The target is the flagellar protein FlbD from Mobiluncus, possibly a single domain of it: MIALKRLGGSEFVLNADLIERVESAPDTIIVMVDATRYIVEQTVTEVIELIREDRARLLARVEELIQEDNQKTTAPVQLSVAYSSPGKEE

The starting binder is a nanobody, numbered sequentially along its chain: DVQLVESGGGLVNPGGSLRLSCAASGRTSAILATGWFRQAPGKEREFVVAISDRGTTYDAVSLEGRFTISRDNAKNTVYLQINSLRPEDTAVYYCASSAVLNEEEVYEASEYDYWGQGTLVTVSS

Structure prediction before any mutation:
């Protein structure tokens, strides 16, 4: 999701994965896969950078979650066979 | 920014016709949709018709095709032709423009960024 501002209007949030293309004519026009069009205050370069940053943050968060899981599994924990067997009453 | 000026309002007899104009100035390349709304005394603002920058039109079904929108790109002007005028068509008519074209939201006043001051249409009773 990226935050944009419609030309002369309010901020809005857009799913960047649904962008078909971005044009300059001369203002920046975002064309969505469903044919919705937005004229925005950001330049084409700014839109590209917003998309790249959004993807970079997503990947960084994935790496953080992987590190968190590794820290949980690398603690001194022994697995045991003392878990409940199927069909055992509680 | 976009400025919109409506004109062409006035007093008309029932069954008559009237053409309203909406002249746009300023950053007119930022207009993806132009719409007409109206507000009768004591009522909420009501969608009438809209036209996209590519010429697609959007009508209010309840108005039975009596309202026709057109555009003259050379003059940056949008027209509203009102036919078979009725007393209930008495209202202030507003032109509005949007930097967004979403066919599901084109009828919503909240989707329009710039508004004219309005022009009064009075149909005698």
């Amino acid at each position: 999701m990226i935050a944009l501002k419609r030309l002369g209007g309010s901020e809005f949030v857009l799913n960047a994965d649904l962008i078909e293309r971005v044009e300059s004519a001369p203002d920046t026009i975002i064309v969505m896969v469903d044919a919705t069009r937005y004229i925005v205050e950001q330049t084409v370069t700014e839109v590209i950078e917003l998309i790249r940053e959004d993807r970079a943050r997503l990947l960084a968060r994935v790496e953080e979650l992987i590190q968190e899981d590794n820290q949980k599994t690398t603690a001194p924990v022994q697995l045991s066979v003392a878990y409940s067997s199927p069909g055992k009453e509680e | 920014d976009v400025q919109l000026v409506e004109s062409g309002g006035g007093l008309v007899n029932p069954g008559g016709s009237l053409r309203l104009s909406c002249a746009a100035s300023g950053r007119t390349s930022a207009i993806l949709a132009t719409g007409w709304f109206r507000q009768a005394p004591g009522k909420e603002r009501e969608f009438v018709v809209a036209i996209s920058d590519r010429g697609t039109t959007y009508d209010a079904v309840s108005l039975e095709g009596r309202f026709t929108i057109s555009r003259d790109n050379a003059k940056n002007t949008v027209y509203l032709q009102i036919n078979s005028l009725r007393p209930e068509d008495t209202a202030v008519y507003y032109c509005a423009s949007s930097a967004v074209l979403n066919e599901e939201e084109v009828y919503e006043a909240s989707e329009y960024d710039y508004w004219g001051q309005g022009t009064l249409v009075t149909v005698s009773s």

All structures and effects on binding described here were computed rather than measured.

## Mutant 1: A33L/Y114Q

In the starting design, the first reference, Ala33 of CDR1 had no steady target contact, and Tyr114 of CDR3 lay against the target's loop residue Gly8. The modelled interface improved, and this mutant became the reference. Gln114 hydrogen-bonded to the Gly8 backbone, while Leu33 made no lasting contact. The new bond may have helped, but the two mutations were not tested separately.

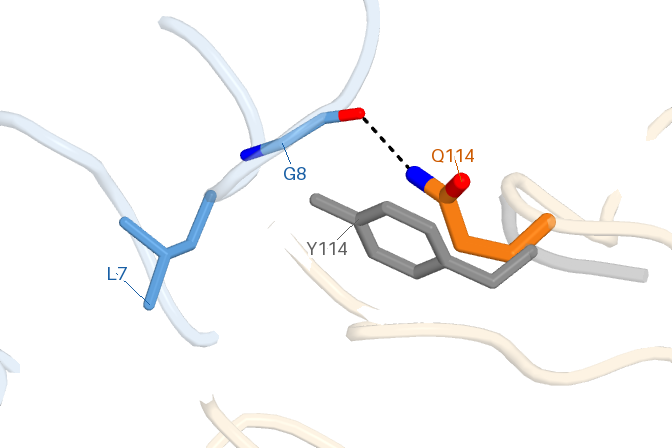
Y114Q near target Leu7 and Gly8, with the old side chain gray, the new one orange and target residues blue. These views use one predicted model apiece and draw its polar contacts as dashes; the text goes by what most predictions agree on, which may be fewer bonds.

## Mutant 2: D53Y

Asp53 in CDR2 formed a salt bridge with the target's strand residue Arg37. The mutant was predicted to bind far worse and could not be placed reliably. Replacing a small acid with a bulky neutral ring probably removed an important charge pairing.

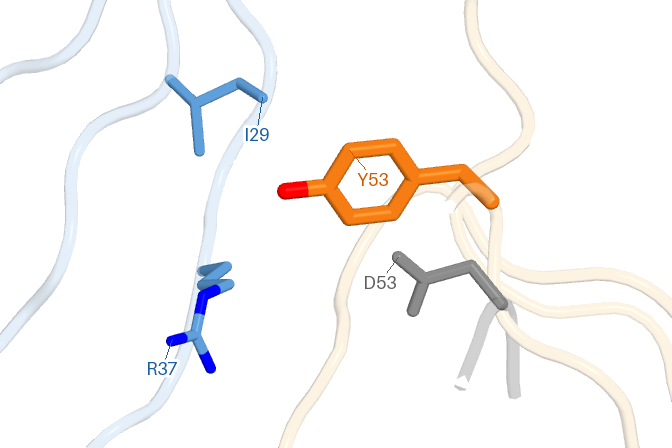
D53Y with target Ile29 and Arg37.

## Mutant 3: R54Y/E105R/Q114Y

The binder's Arg54 touched target Arg37 despite their like charges, Glu105 had no steady contact, and Gln114 bonded to target Gly8. The modelled interface deteriorated. Tyr54 still touched Arg37, Arg105 found no partner, and Tyr114 both hydrogen-bonded to Gly8 and rested on it. These contacts did not explain the loss.

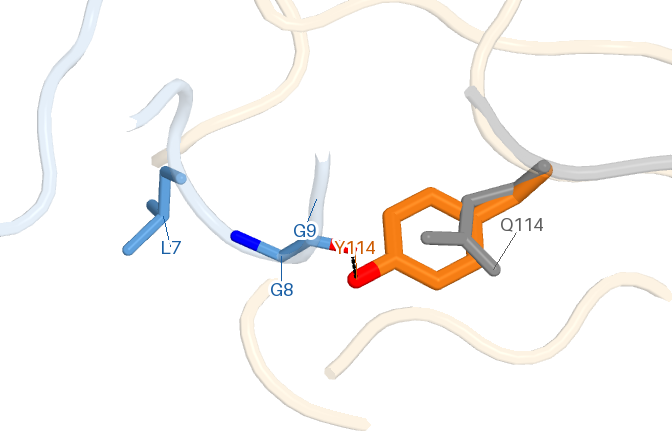
Q114Y with target Leu7, Gly8 and Gly9.

## Mutant 4: L32D/Y112D

Leu32 in CDR1 sat against target Arg37 and Ile39, whereas Tyr112 in CDR3 had no stable target contact. Predicted binding was far worse, and the pose was uncertain. Putting a charge beside hydrophobic Ile39 may have been costly, although Asp112 could also have disturbed its own loop.

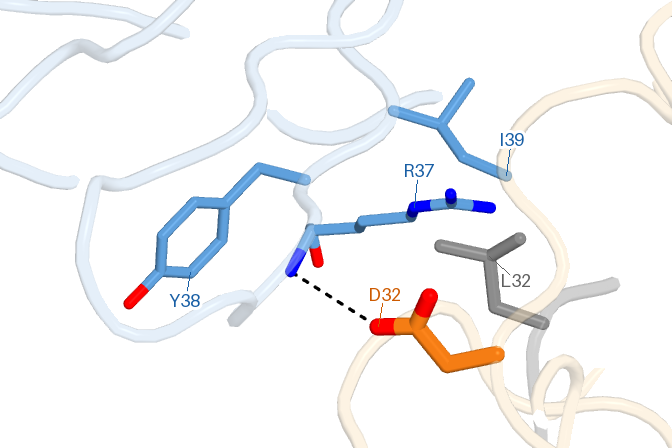
L32D with target Arg37, Tyr38 and Ile39.

## Mutant 5: L32I/D113F

Leu32 again lay on target Arg37 and Ile39, while Asp113 in CDR3 paired with target Arg6 and touched Gly9. The modelled interface deteriorated sharply, leaving no dependable pose. Phenylalanine cannot form a salt bridge, and isoleucine branches closer to the backbone than leucine, so either mutation could have been responsible.

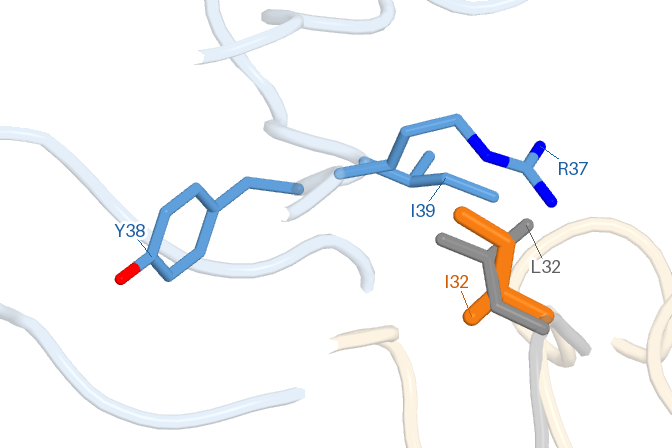
L32I with target Arg37, Tyr38 and Ile39.

## Mutant 6: L101D/N102S/Y107H

In CDR3, Leu101 made a backbone-to-backbone hydrogen bond with target Arg37, Asn102 touched target Thr36, and Tyr107 had no steady contact. This mutant was predicted to bind better and became the reference.

Asp101 kept the backbone bond, lay against Arg37 and formed a salt bridge with it. Ser102 still touched Thr36, His107 remained without a partner, and the binder's Leu32 picked up contact with target Tyr38. A second acid beside Arg37 was a likely contributor.

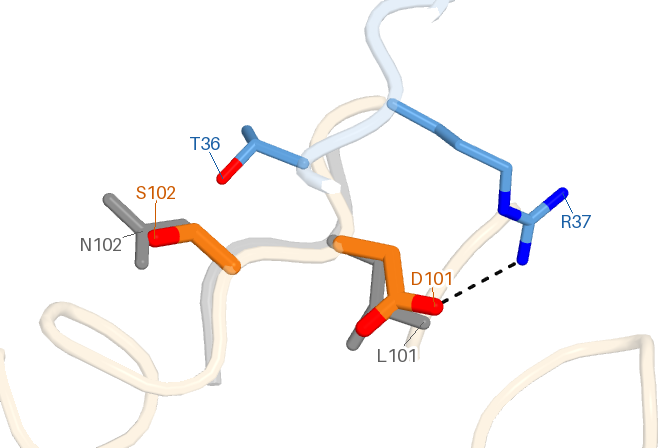
L101D/N102S with target Thr36 and Arg37.

## Mutant 7: V100T/D101L

The binder's Val100 rested against target Arg6 and Tyr38, and Asp101 held Arg37 through both backbone and side chain. The result was a far worse predicted binder. Thr100 hydrogen-bonded to Arg6 and still touched Tyr38, but Leu101 kept only the backbone bond. The binder's Glu111 and Asp113 also lost their bonds to Arg6. One new hydrogen bond apparently could not offset the lost salt bridges.

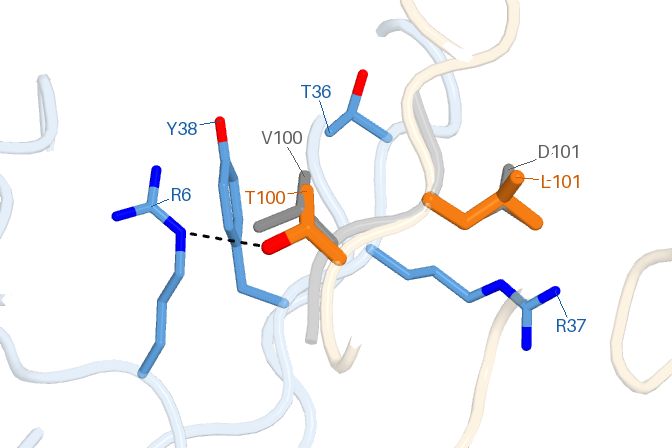
V100T/D101L with target Arg6, Thr36, Arg37 and Tyr38.

## Mutant 8: A30G/L32F/E111Y

The binder's Ala30 touched target Leu7, Leu32 spanned target Arg37 to Ile39, and Glu111 held target Arg6 by a salt bridge and a backbone hydrogen bond. The modelled interface deteriorated greatly. Phe32 kept leucine's contacts and reached target Ile29, but Gly30 only grazed Leu7 and Ile39, and Tyr111 hardly met Arg6. The weakened contacts plausibly outweighed anything the larger ring added.

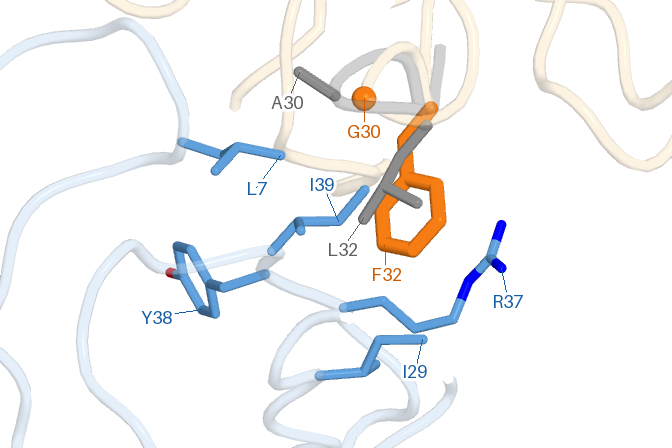
L32F/A30G with target Leu7, Ile29, Arg37, Tyr38 and Ile39.

## Mutant 9: R27L/S29R/L32W

In CDR1, Arg27 touched target Leu7 and paired with target Asp27 and Glu41. Ser29 hydrogen-bonded to that same Asp27, and Leu32 covered target Arg37 to Ile39. The mutant was predicted to bind far worse, with no trustworthy placement. The much larger residues at 29 and 32 may have crowded the interface, though no single cause was isolated.

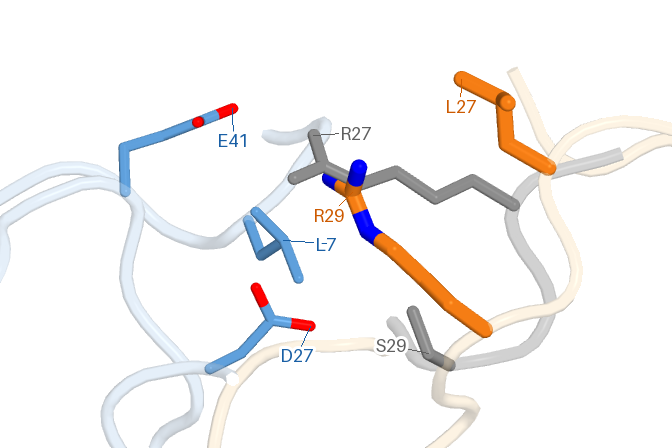
S29R/R27L, laid onto the reference pose, with target Leu7, Asp27 and Glu41.

## Mutant 10: L32Y/D113H

The binder's Leu32 contacted target Arg37, Tyr38 and Ile39, and Asp113 formed a salt bridge with target Arg6. A large deterioration of the modelled interface followed, and the pose was unresolved. Histidine lacks the negative charge that suits Arg6, and tyrosine may have fitted poorly in leucine's place.

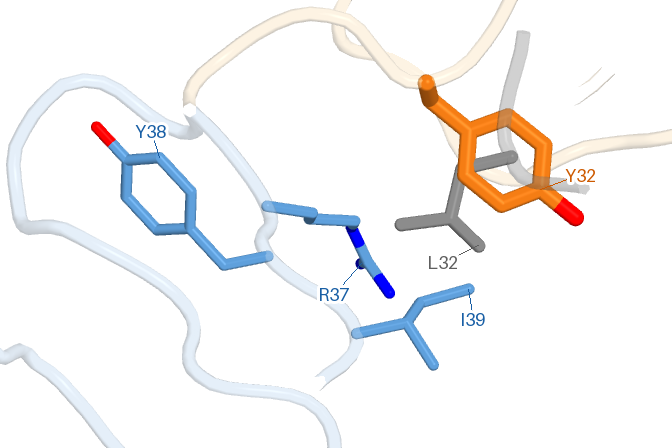
L32Y with target Arg37, Tyr38 and Ile39.

## Mutant 11: D101I

The binder's Asp101 engaged target Arg37 through a backbone bond, close contact and a salt bridge. With this mutation alone, predicted binding became far worse. Ile101 preserved the first two interactions, and the binder's Ser102 even gained a hydrogen bond to target Thr36. The missing salt bridge was therefore the likeliest cause, consistent with leucine's showing at this position in mutants 6 and 7.

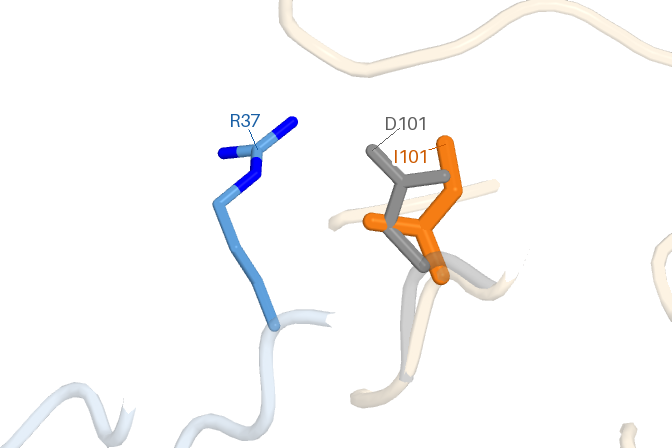
D101I with target Arg37.

## Mutant 12: L32Y/V100P/D113A

The binder's Leu32 lay along target Arg37 to Ile39, Val100 touched target Arg6 and Tyr38, and Asp113 paired with Arg6. The modelled interface deteriorated severely, and no reliable pose emerged. Besides the changed bulk at 32 and the lost charge at 113, proline may have distorted the stretch of CDR3 that bonded to the target's backbone.

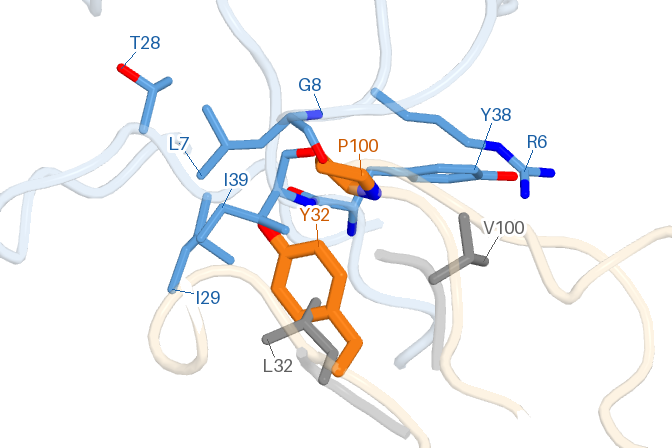
L32Y/V100P, laid onto the reference pose, with target residues including Arg6, Tyr38 and Ile39.

## Mutant 13: A30S/S52G

Ala30 in CDR1 rested on target Leu7, and Ser52 in CDR2 just brushed target Arg37. The mutant was predicted to bind worse. Ser30 still touched Leu7, while Gly52 had no steady contact. A hydroxyl may suit leucine's nonpolar surface less well, or glycine may have loosened CDR2.

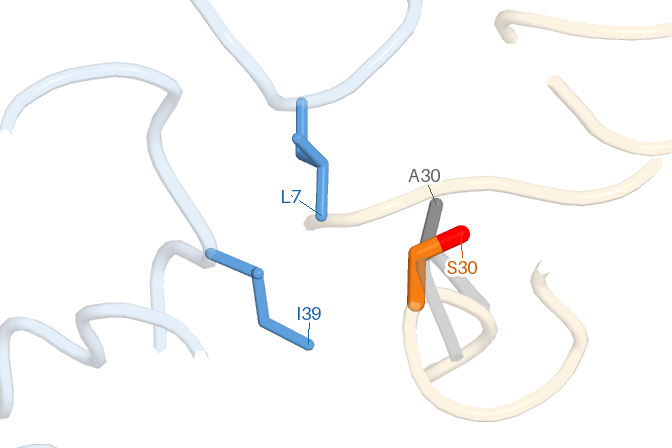
A30S with target Leu7 and Ile39.

## Mutant 14: S52E

The binder's Ser52 made only marginal contact with target Arg37. The modelled interface deteriorated. Glu52 also only grazed Arg37 and formed no salt bridge. Among other shifts, the binder's Leu32 and Ser102 lost contact with target Tyr38 and Thr36, respectively. An added acid apparently needed the right geometry as well as a nearby arginine.

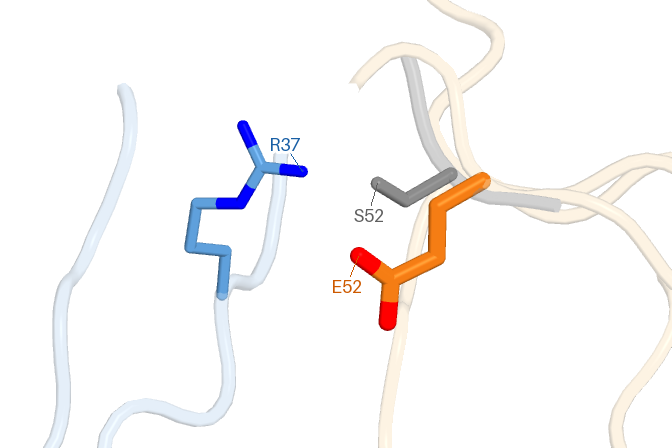
S52E with target Arg37.

## Mutant 15: R27I

The binder's Arg27 lay against target Leu7 and formed salt bridges with target Asp27 and Glu41. The mutant was predicted to bind better and became the reference. Ile27 made no steady target contact, so the contacts did not explain the gain. Exposed salt bridges can contribute little once the costs of shedding water and ordering a long side chain are paid.

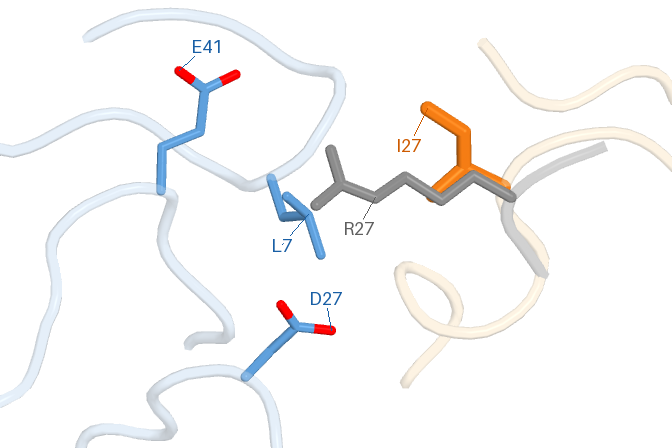
R27I with target Leu7, Asp27 and Glu41.

## Mutant 16: L32F/D53E/Q114N

The binder's Leu32 covered target Arg37 to Ile39, Asp53 paired with Arg37, and Gln114 bonded to the target's Gly8 backbone. Predicted binding was far worse, and the placement was doubtful. Each mutation preserved general chemistry but changed size or reach, suggesting that fit mattered at one or more of these positions.

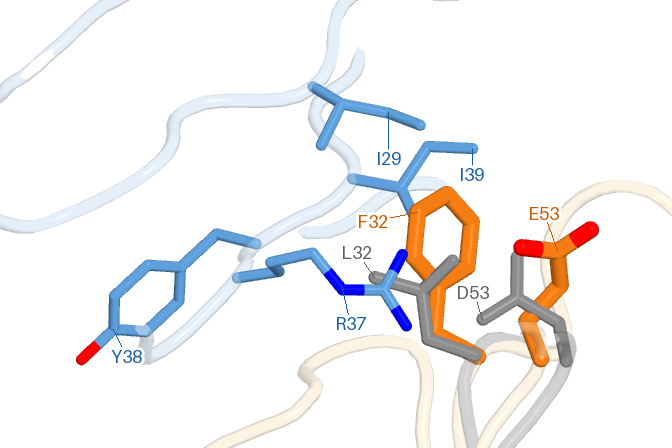
L32F/D53E, laid onto the reference pose, with target Ile29, Arg37, Tyr38 and Ile39.

## The final design

Mutant 15 was the best overall, carrying R27I/A33L/L101D/N102S/Y107H/Y114Q. It was predicted to bind far better than the starting design, with moderate confidence in its interface.

Its sequence was: DVQLVESGGGLVNPGGSLRLSCAASGITSAILLTGWFRQAPGKEREFVVAISDRGTTYDAVSLEGRFTISRDNAKNTVYLQINSLRPEDTAVYYCASSAVDSEEEVHEASEYDQWGQGTLVTVSS

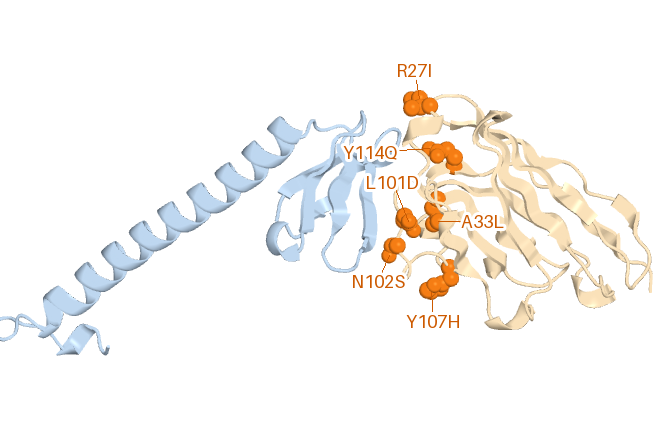
The final complex, with the target pale blue, the binder pale orange and side chains that differ from the start as orange spheres.

## What the target wants from a binder

The predictions favored acids placed precisely around two target arginines: the binder's Asp53 and Asp101 at Arg37, and its Glu111 and Asp113 at Arg6. Single mutations supported the first pair, while evidence for the second came only from combined mutations. Backbone hydrogen bonds from binder positions 99 and 101 to target Ile39 and Arg37 aligned CDR3 with the strand.

Modest nonpolar side chains on the binder filled in the rest: Ala30 on target Leu7, Leu32 across Arg37 to Ile39, and Val100 against Arg6 and Tyr38. Every mutant replacing Leu32 fared far worse, though each carried other mutations too. At the edges, the binder's Ser29 and Gln114 hydrogen-bonded to target Asp27 and Gly8, and isoleucine was preferred to arginine at binder position 27.

The predictions argued against neutralizing the four acids, adding glutamate at binder position 52, or assuming that more contacts make a better interface.